# Designing a minibinder for very short patch repair endonuclease

The target is very short patch repair endonuclease, a bacterial enzyme that nicks DNA at T:G mismatches.

Target sequence: MRARRKPMTRSENMARVKSKNTKPEVYLRKLLWHEGLRYRINYKDLSGKPDIYLPGYRTAIFVNGCFWHLHEGCKLSTIPKTNYDFWKEKLEGNAERDKRNYKKLEALGINVVVVWGCEIKEMMKSEETERDFIKKLVNLITAKEQS

Starting binder, 66 residues: QELSERNRRFVLAIAMELMDKGMDDDEVIELLDFMSHTPQKDDDGNEITVPQDLADDIFERWREQQ

This is the structural model for those sequences.
């Protein structure tokens, strides 16, 4: 993918930067739609304003960039060496806010599911990975209904 | 003038480090957008500004190193 890609034009860069509905979020929403799941997007009435909320399953899905949310075990979870104190404060603060938001939702009986940017990238590269992931995701969404 | 070049090198250093760890083009664009709207200071306390056209320069430099 990377080796074949042409540099983006300035206009294309700005269009991507202006969109808050990132390519990963749109990709995931299409997969959920094809599974027949009903959801709302950018649900701001809930703590953390989850990217996707499925009312019928009381499930909130956060699509988290690995850098911005410090995905544990991911190469991108490393705080940049340049301007380290700034990035440490910013990124660790994001992760702490995430924890607080997830705890608040769980206290309300809402199931919290996090989908990481790196996971979506792997799904986009492989139909087998995509199928395996969406099966797992659907199980995470529907498991609470059985308890 | 020299401050502008210092700013470019500062931002390039961050972006290139993250691309080495697997940050893709869209994520770099998001990073630059964040930095352009968030006042930052270097280790010496100088204000850092992010040129809007830096993304193309970053991607060209990265592609040449691959």
């Amino acid at each position: 993918m990377r080796a074949r890609r042409k540099p983006m034009t300035r206009s294309e860069n700005m269009a991507r930067v202006k969109s808050k509905n990132t390519k990963p979020e749109v990709y995931l929403r299409k997969l959920l739609w094809h599974e027949g799941l009903r959801y709302r997007i950018n649900y701001k009435d809930l703590s953390g304003k989850p990217d996707i909320y499925l009312p019928g399953y009381r499930t909130a899905i956060f699509v988290n960039g690995c850098f911005w949310h410090l995905h544990e075990g991911c190469k991108l979870s490393t705080i940049p060496k340049t301007n380290y104190d700034f990035w440490k404060e910013k990124l660790e603060g994001n992760a702490e806010r995430d924890k607080r938001n997830y705890k608040k939702l769980e206290a309300l009986g809402i199931n919290v599911v996090v989908v990481w940017g790196c996971e979506i990238k792997e799904m986009m590269k492989s139909e087998e990975t995509e199928r395996d992931f969406i099966k797992k995701l659907v199980n995470l969404i529907t498991a609470k209904e059985q308890s | 003038q020299e401050l502008s070049e210092r700013n470019r090198r500062f931002v390039l250093a961050i972006a290139m480090e993250l691309m080495d760890k697997g940050m893709d083009d869209d994520e770099v664009i998001e990073l630059l957008d964040f930095m352009s709207h968030t006042p930052q200071k270097d280790d010496d306390g100088n204000e850092i500004t992010v040129p809007q056209d830096l993304a193309d320069d970053i991607f060209e430099r990265w592609r040449e190193q691959q």

The site includes the target's aromatic F67, W68, F86 and W87, its loop from T78 to N83, and its N13, R16, V17 and K121. The binder meets it mainly with its first two helices. Every structure and binding outcome here is computed, not measured. Each step edits the best design so far and is compared with it.

## 1. D25E

Binder D25, in helix 2, only grazes target R2. Once D25E is made, the predicted interaction is strengthened, and the edit is kept. E25 has no stable target contact, so the interface does not explain the gain. Glutamate's greater helix propensity may contribute.

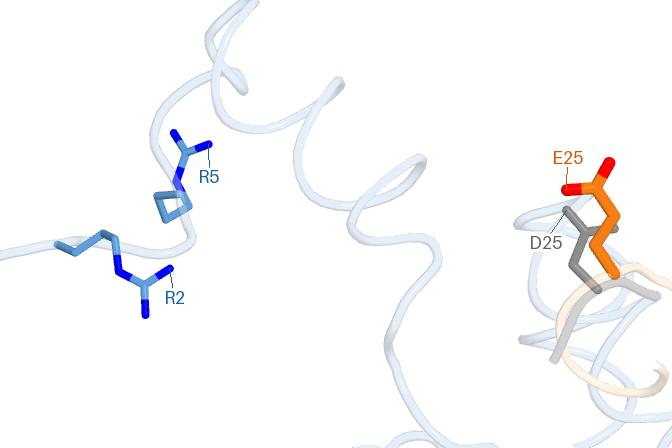
D25E near target R2 and R5, with the old side chain gray, the new one orange and target residues blue. Only one of the repeated predictions is pictured each time, with dashes for its possible hydrogen bonds; the text counts only contacts that most of the models share.

## 2. L18A

Binder L18, in helix 1, rests against target F67 and P80. The L18A variant is predicted to bind far more loosely, and no reliable binding pose emerges. Alanine is probably too small to cover this hydrophobic patch.

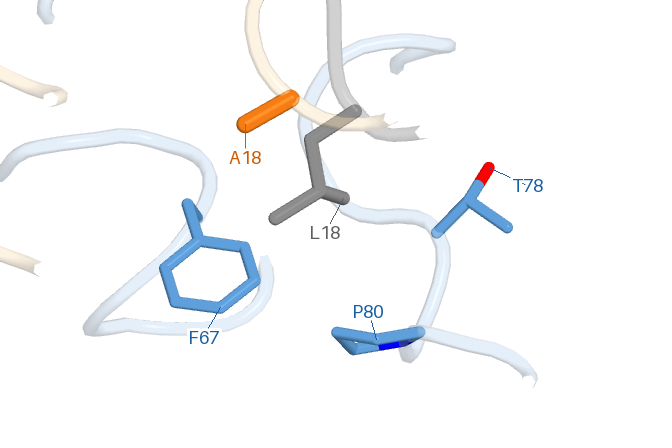
L18A with target F67, T78 and P80.

## 3. E30W

Binder E30, in helix 2, lies against target W68. With E30W, the binder likely ranks far below the best design so far. It has no convincing pose, perhaps because the bulky indole cannot fit beside W68.

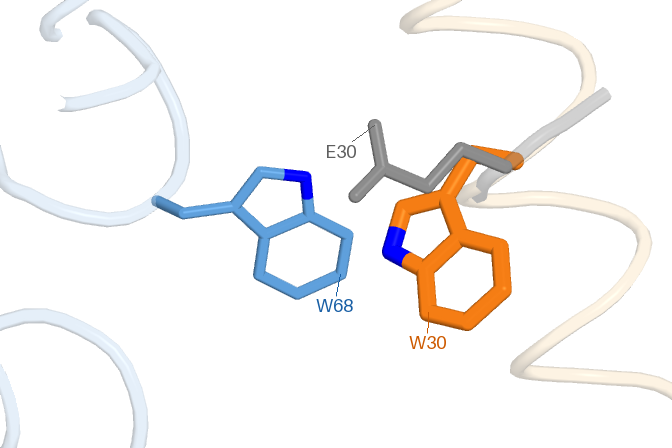
E30W laid onto the earlier pose, with target W68.

## 4. L31Y

Binder L31, in helix 2, contacts target F67, W68 and W87. Once L31Y is made, the predicted interaction is severely undermined, and the binder cannot be placed with confidence. A rigid ring may be too large for the space among these aromatics.

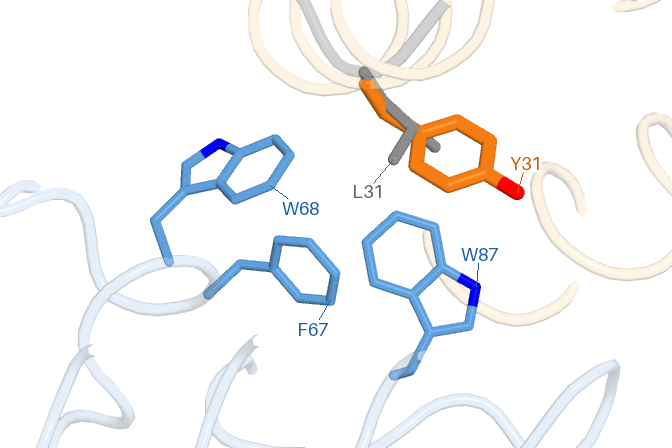
L31Y laid onto the earlier pose, with target F67, W68 and W87.

## 5. K21L

Binder K21, in helix 1, brushes target K75, L76 and T78. The K21L variant is expected to bind far more loosely and has no dependable pose. Such light contacts do not explain the loss, though lysine's polar tip may suit this edge of the site.

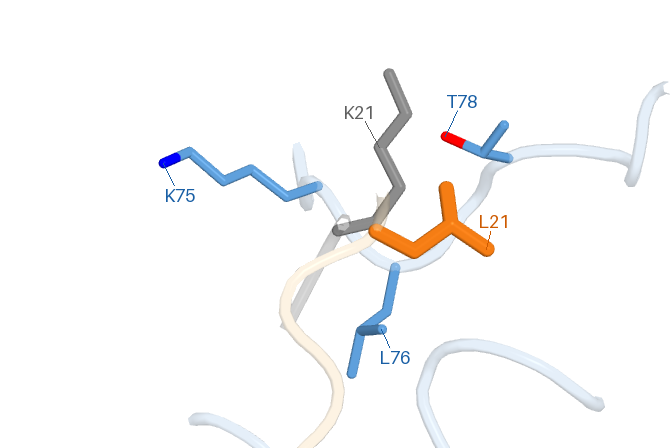
K21L laid onto the earlier pose, with target K75, L76 and T78.

## 6. L18I

Binder L18 again starts against target F67 and P80. With L18I, the binder likely ranks above the best design so far, and the edit is carried forward.

I18 holds both contacts and adds target W87. Binder I14 also reaches W87, and binder E17 gains hydrogen bonds to target T82, while binder L31 leaves F67 and W87. Isoleucine has leucine's volume but branches nearer the backbone, which seems to seat helix 1 better.

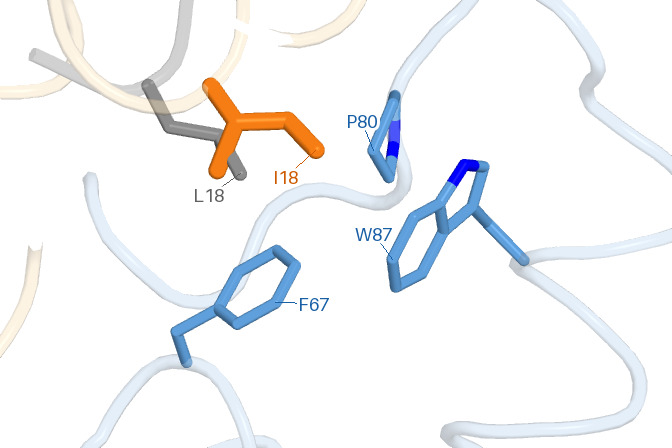
L18I with target F67, P80 and W87, the old binder laid onto the new pose.

## 7. F10W/E17S

In helix 1, binder F10 lies on target T82 and N83. Binder E17 contacts target P80 and K81 and hydrogen-bonds to K81 and T82. Once F10W/E17S is made, the predicted interaction is greatly weakened.

The binder adopts a different pose, with W10 on target M14 and V17, and S17 hydrogen-bonded to the V17 backbone. Serine may be too short for the original loop contacts, or tryptophan too large. The pair does not tell us which.

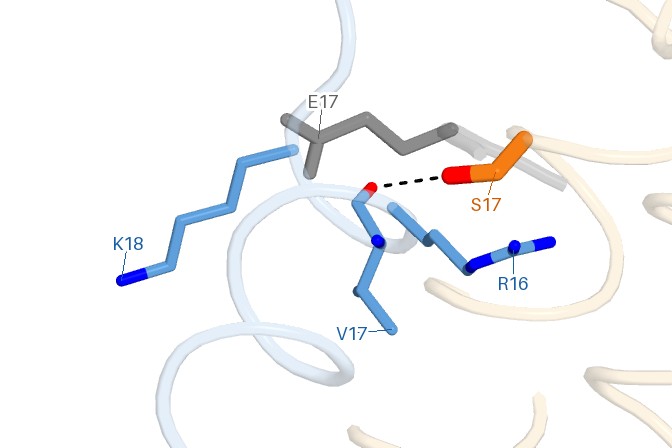
E17S with target R16, V17 and K18, the old binder laid onto the new pose.

## 8. E30M

Binder E30 now only skims target V17 and W68. The E30M variant is predicted to bind more loosely. M30 settles against V17 and binder L31 regains target W87, but binder Q40 loses its hydrogen bonds to target N83 and W87. The added hydrophobic contact apparently does not repay the polar ones lost.

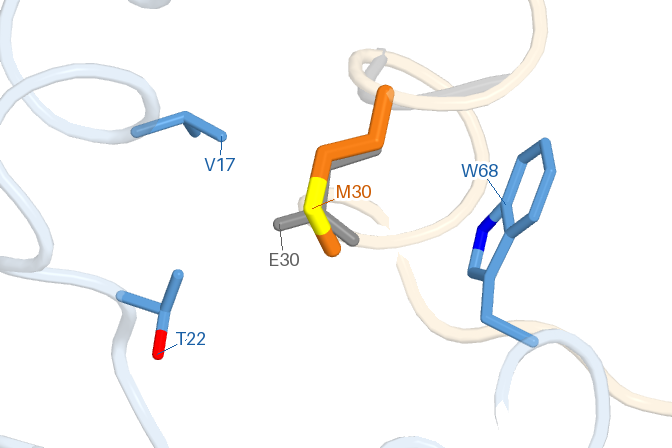
E30M with target V17, T22 and W68.

## 9. E30M/M35L

Alongside the lightly engaged E30, this step edits binder M35, in helix 2, which touches target W87. With E30M/M35L, the binder likely ranks far below the best design so far.

M30 meets target V17 and W68, and L35 stays on W87. However, binder I18 loses W87 and binder K21 loses a hydrogen bond to target T78. The drop exceeds that of E30M alone, suggesting that branched leucine fits less well than flexible methionine at 35, at least in this pairing.

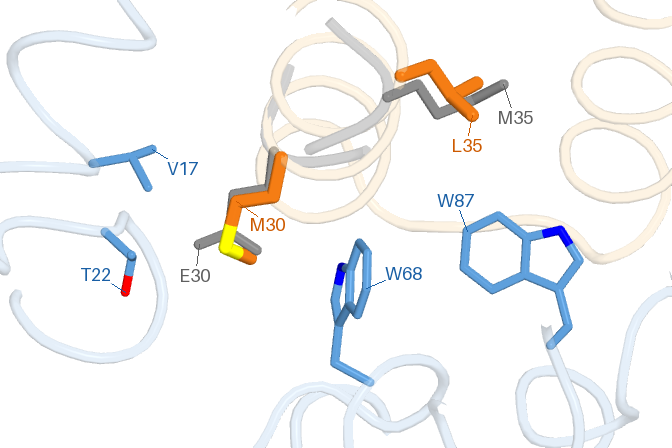
E30M/M35L with target V17, T22, W68 and W87.

## 10. I14L

Binder I14, in helix 1, contacts target P80, T82 and W87. Once I14L is made, the predicted interaction is sharply undermined. L14 retains T82 and W87 but not P80, and binder Q40 loses its hydrogen bond to W87. Leucine's shape may disturb the neighboring contacts. The swap that helped at 18 does not transfer here.

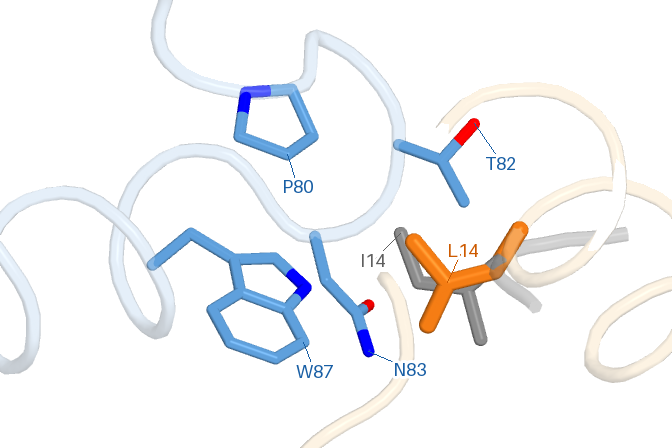
I14L with target P80, T82, N83 and W87.

## 11. I18V

Binder I18 spans target F67, P80 and W87. The I18V variant is expected to bind far more loosely, with no trustworthy pose. Valine has the same branching but one carbon fewer. Together with L18A, this suggests that the patch needs a side chain of sufficient size.

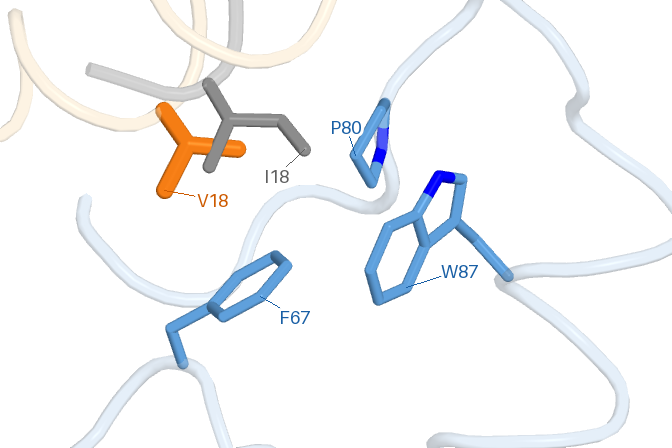
I18V with target F67, P80 and W87.

## 12. D56N

Binder D56, in helix 3, forms a salt bridge with target R10. With D56N, the binder likely ranks far below the best design so far. N56 makes no lasting target contact, and the salt bridge from binder D26 to target R16 also disappears. Asparagine is nearly the same shape as aspartate, so charge is probably what matters.

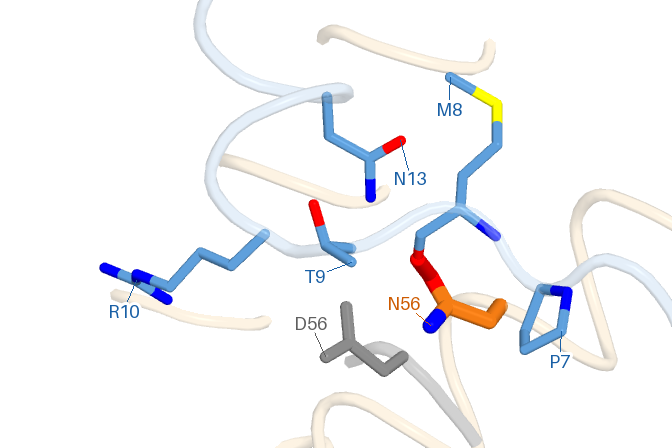
D56N with target P7, M8, T9, R10 and N13.

## 13. I14E/I29L

Binder I14 touches target P80, T82 and W87, while binder I29, in helix 2, lies along target R10, N13, M14 and V17. Once I14E/I29L is made, the predicted interaction is strengthened, and both edits are kept.

E14 stays on T82 and hydrogen-bonds to target N83 and W87, while binder Q40 gives up W87. L29 keeps all four contacts, and binder E25 gains a salt bridge to target R16. Glutamate plausibly suits the polar groups around position 14, but neither edit is tested alone, so the credit belongs to the pair.

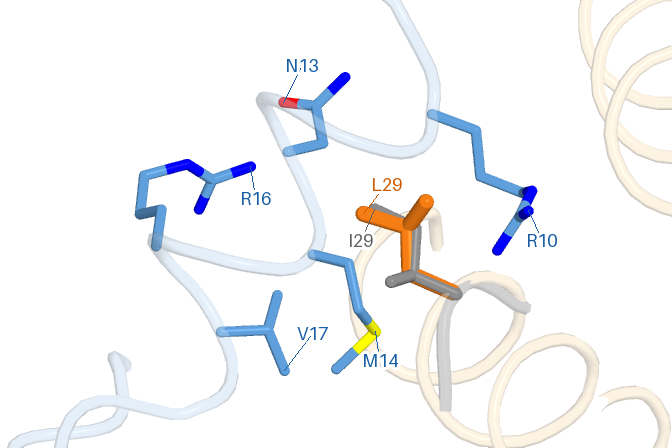
I29L with target R10, N13, M14, R16 and V17.

## 14. E27D

Binder E27, in helix 2, forms a salt bridge with target K121. The E27D variant is predicted to bind far more loosely and finds no reliable pose. The charge is unchanged, so aspartate's shorter reach or poorer helix propensity may be responsible.

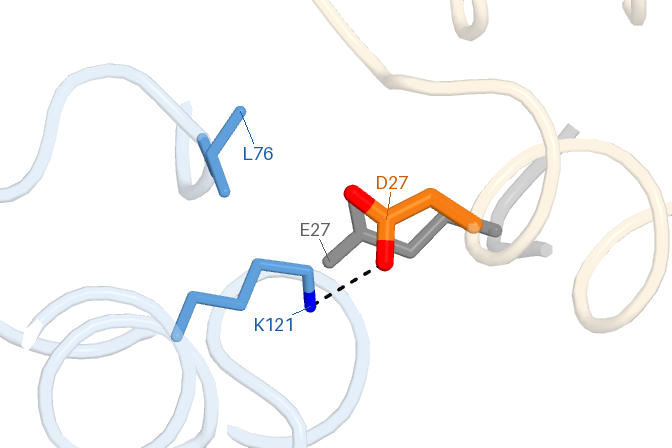
E27D with target L76 and K121.

## 15. E25V

Binder E25 now forms a salt bridge with target R16. With E25V, the binder likely ranks alongside the best design so far, which stays unchanged. V25 hardly reaches R16, and binder D33 loses target M14 and K18. The E25 bridge seems dispensable, perhaps because binder D26 also pairs with R16.

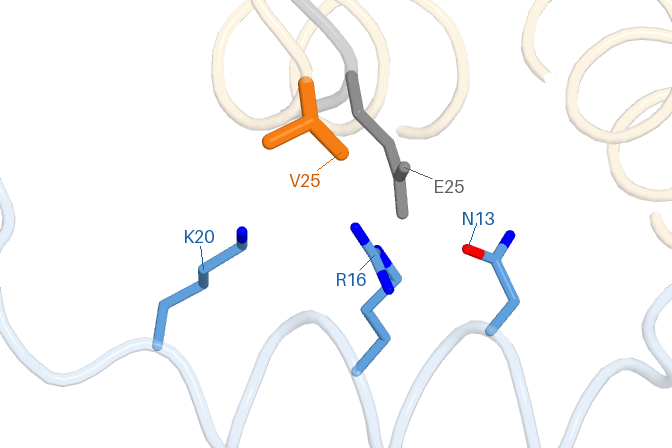
E25V with target N13, R16 and K20.

## 16. R6K/F10Y

In helix 1, binder R6 has no consistent target contact, and binder F10 lies on target T82 and N83. Once R6K/F10Y is made, the predicted interaction is about the same, and neither edit is kept. K6 stays clear of the target. Y10 retains both contacts and adds a hydrogen bond to the N83 backbone, which may merely replace one to water.

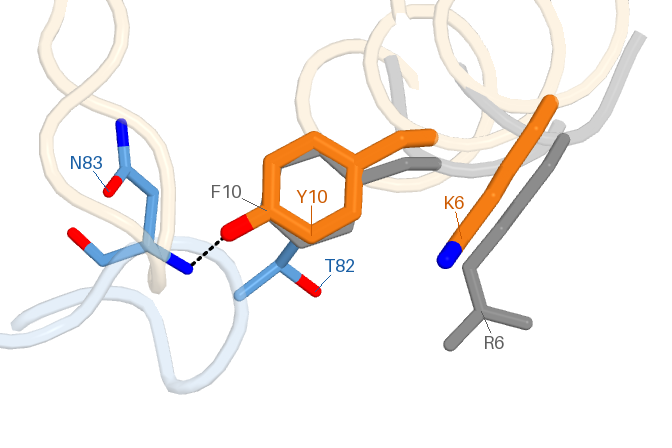
R6K/F10Y with target T82 and N83.

## 17. E17Y/F59Y

Binder E17 grips the target loop from P80 to T82, and binder F59, in helix 3, rests on target R10. The E17Y/F59Y variant is expected to bind far more loosely and has no convincing pose. As in step 7, removing the E17 carboxylate is a plausible cause, but a second edit again prevents a firm conclusion.

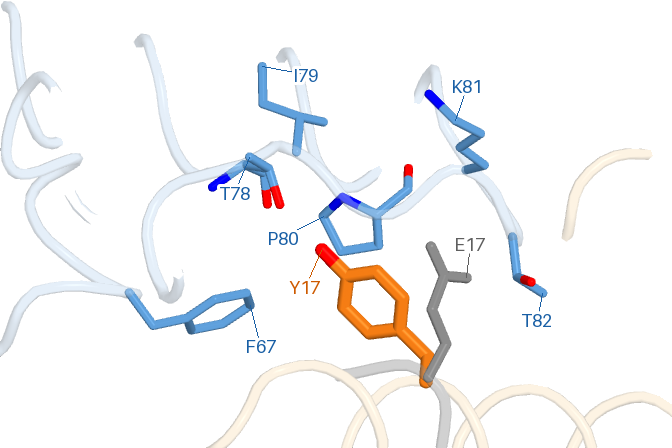
E17Y laid onto the earlier pose, with target F67 and T78 to T82.

## 18. L31F

Binder L31 now contacts target W68 and W87. With L31F, the binder likely ranks far below the best design so far, and its placement is uncertain. Phenylalanine fares like tyrosine, pointing to the ring itself more than the hydroxyl.

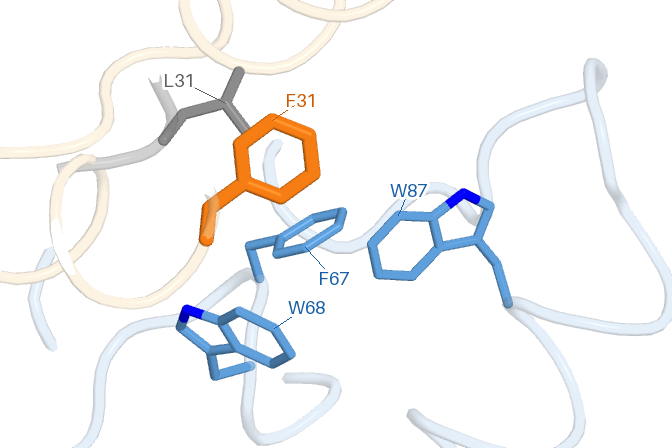
L31F with target F67, W68 and W87.

## 19. G22A

Binder G22, in the loop between helices 1 and 2, grazes target L76 and K121. Once G22A is made, the predicted interaction is severely undermined. A22 still brushes K121, but the pose shifts. Binder M23 leaves target F67, and binder E27 loses its salt bridge to K121. The turn may need backbone angles that only glycine adopts easily.

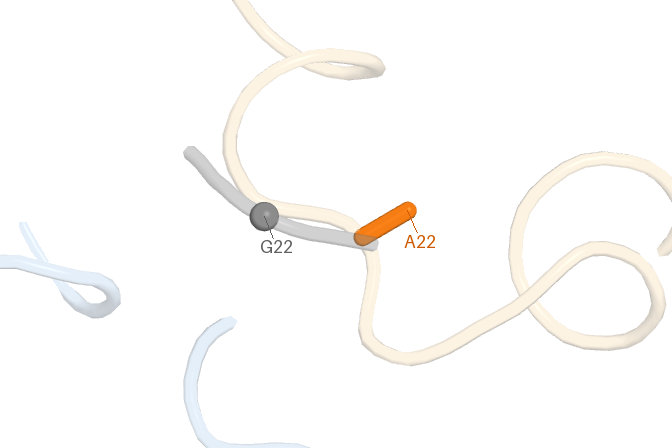
G22A, with the old binder laid onto the new pose.

## The final design and its interface

The best design overall comes from step 13 and carries I14E/L18I/D25E/I29L. It is predicted to bind far better than the start, with a confidently modelled interface.

Final sequence: QELSERNRRFVLAEAMEIMDKGMDEDEVLELLDFMSHTPQKDDDGNEITVPQDLADDIFERWREQQ

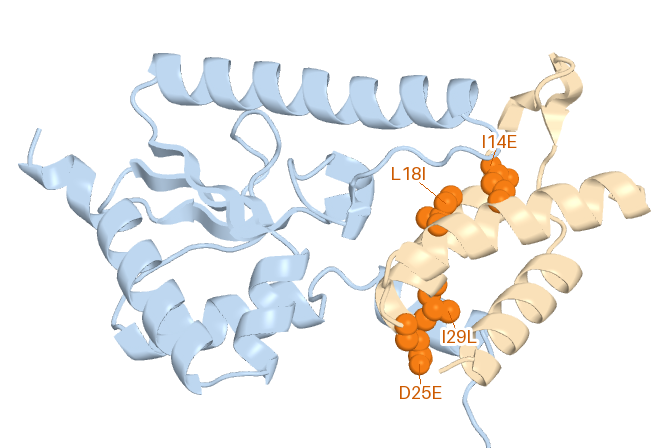
The final complex, with the target pale blue, the binder pale orange and side chains that differ from the start as orange spheres.

The predictions favor closely fitted aliphatic side chains against the target's aromatics: isoleucine at binder position 18, on F67, P80 and W87, and leucine at 31, on W68 and W87. Binder L29 covers the target helix from R10 to V17. Binder F34 also lies among the target's aromatics, though it is never varied.

Around this core, they favor polar partners. Binder E14, introduced with L29, hydrogen-bonds to target N83 and W87, and binder E17 and K21 hold the target loop from T78 to T82. Target R10 is best served by a negative charge at binder position 56, and target K121 by glutamate's full length at 27. Binder positions 6, 10 and 25 appear to allow some variation.

The predictions argue against shrinking binder residue 18, placing a ring at 31, or using leucine at 14 or 21. They also disfavor tryptophan or methionine at 30, neutralizing D56, shortening E27 and replacing the turn's G22.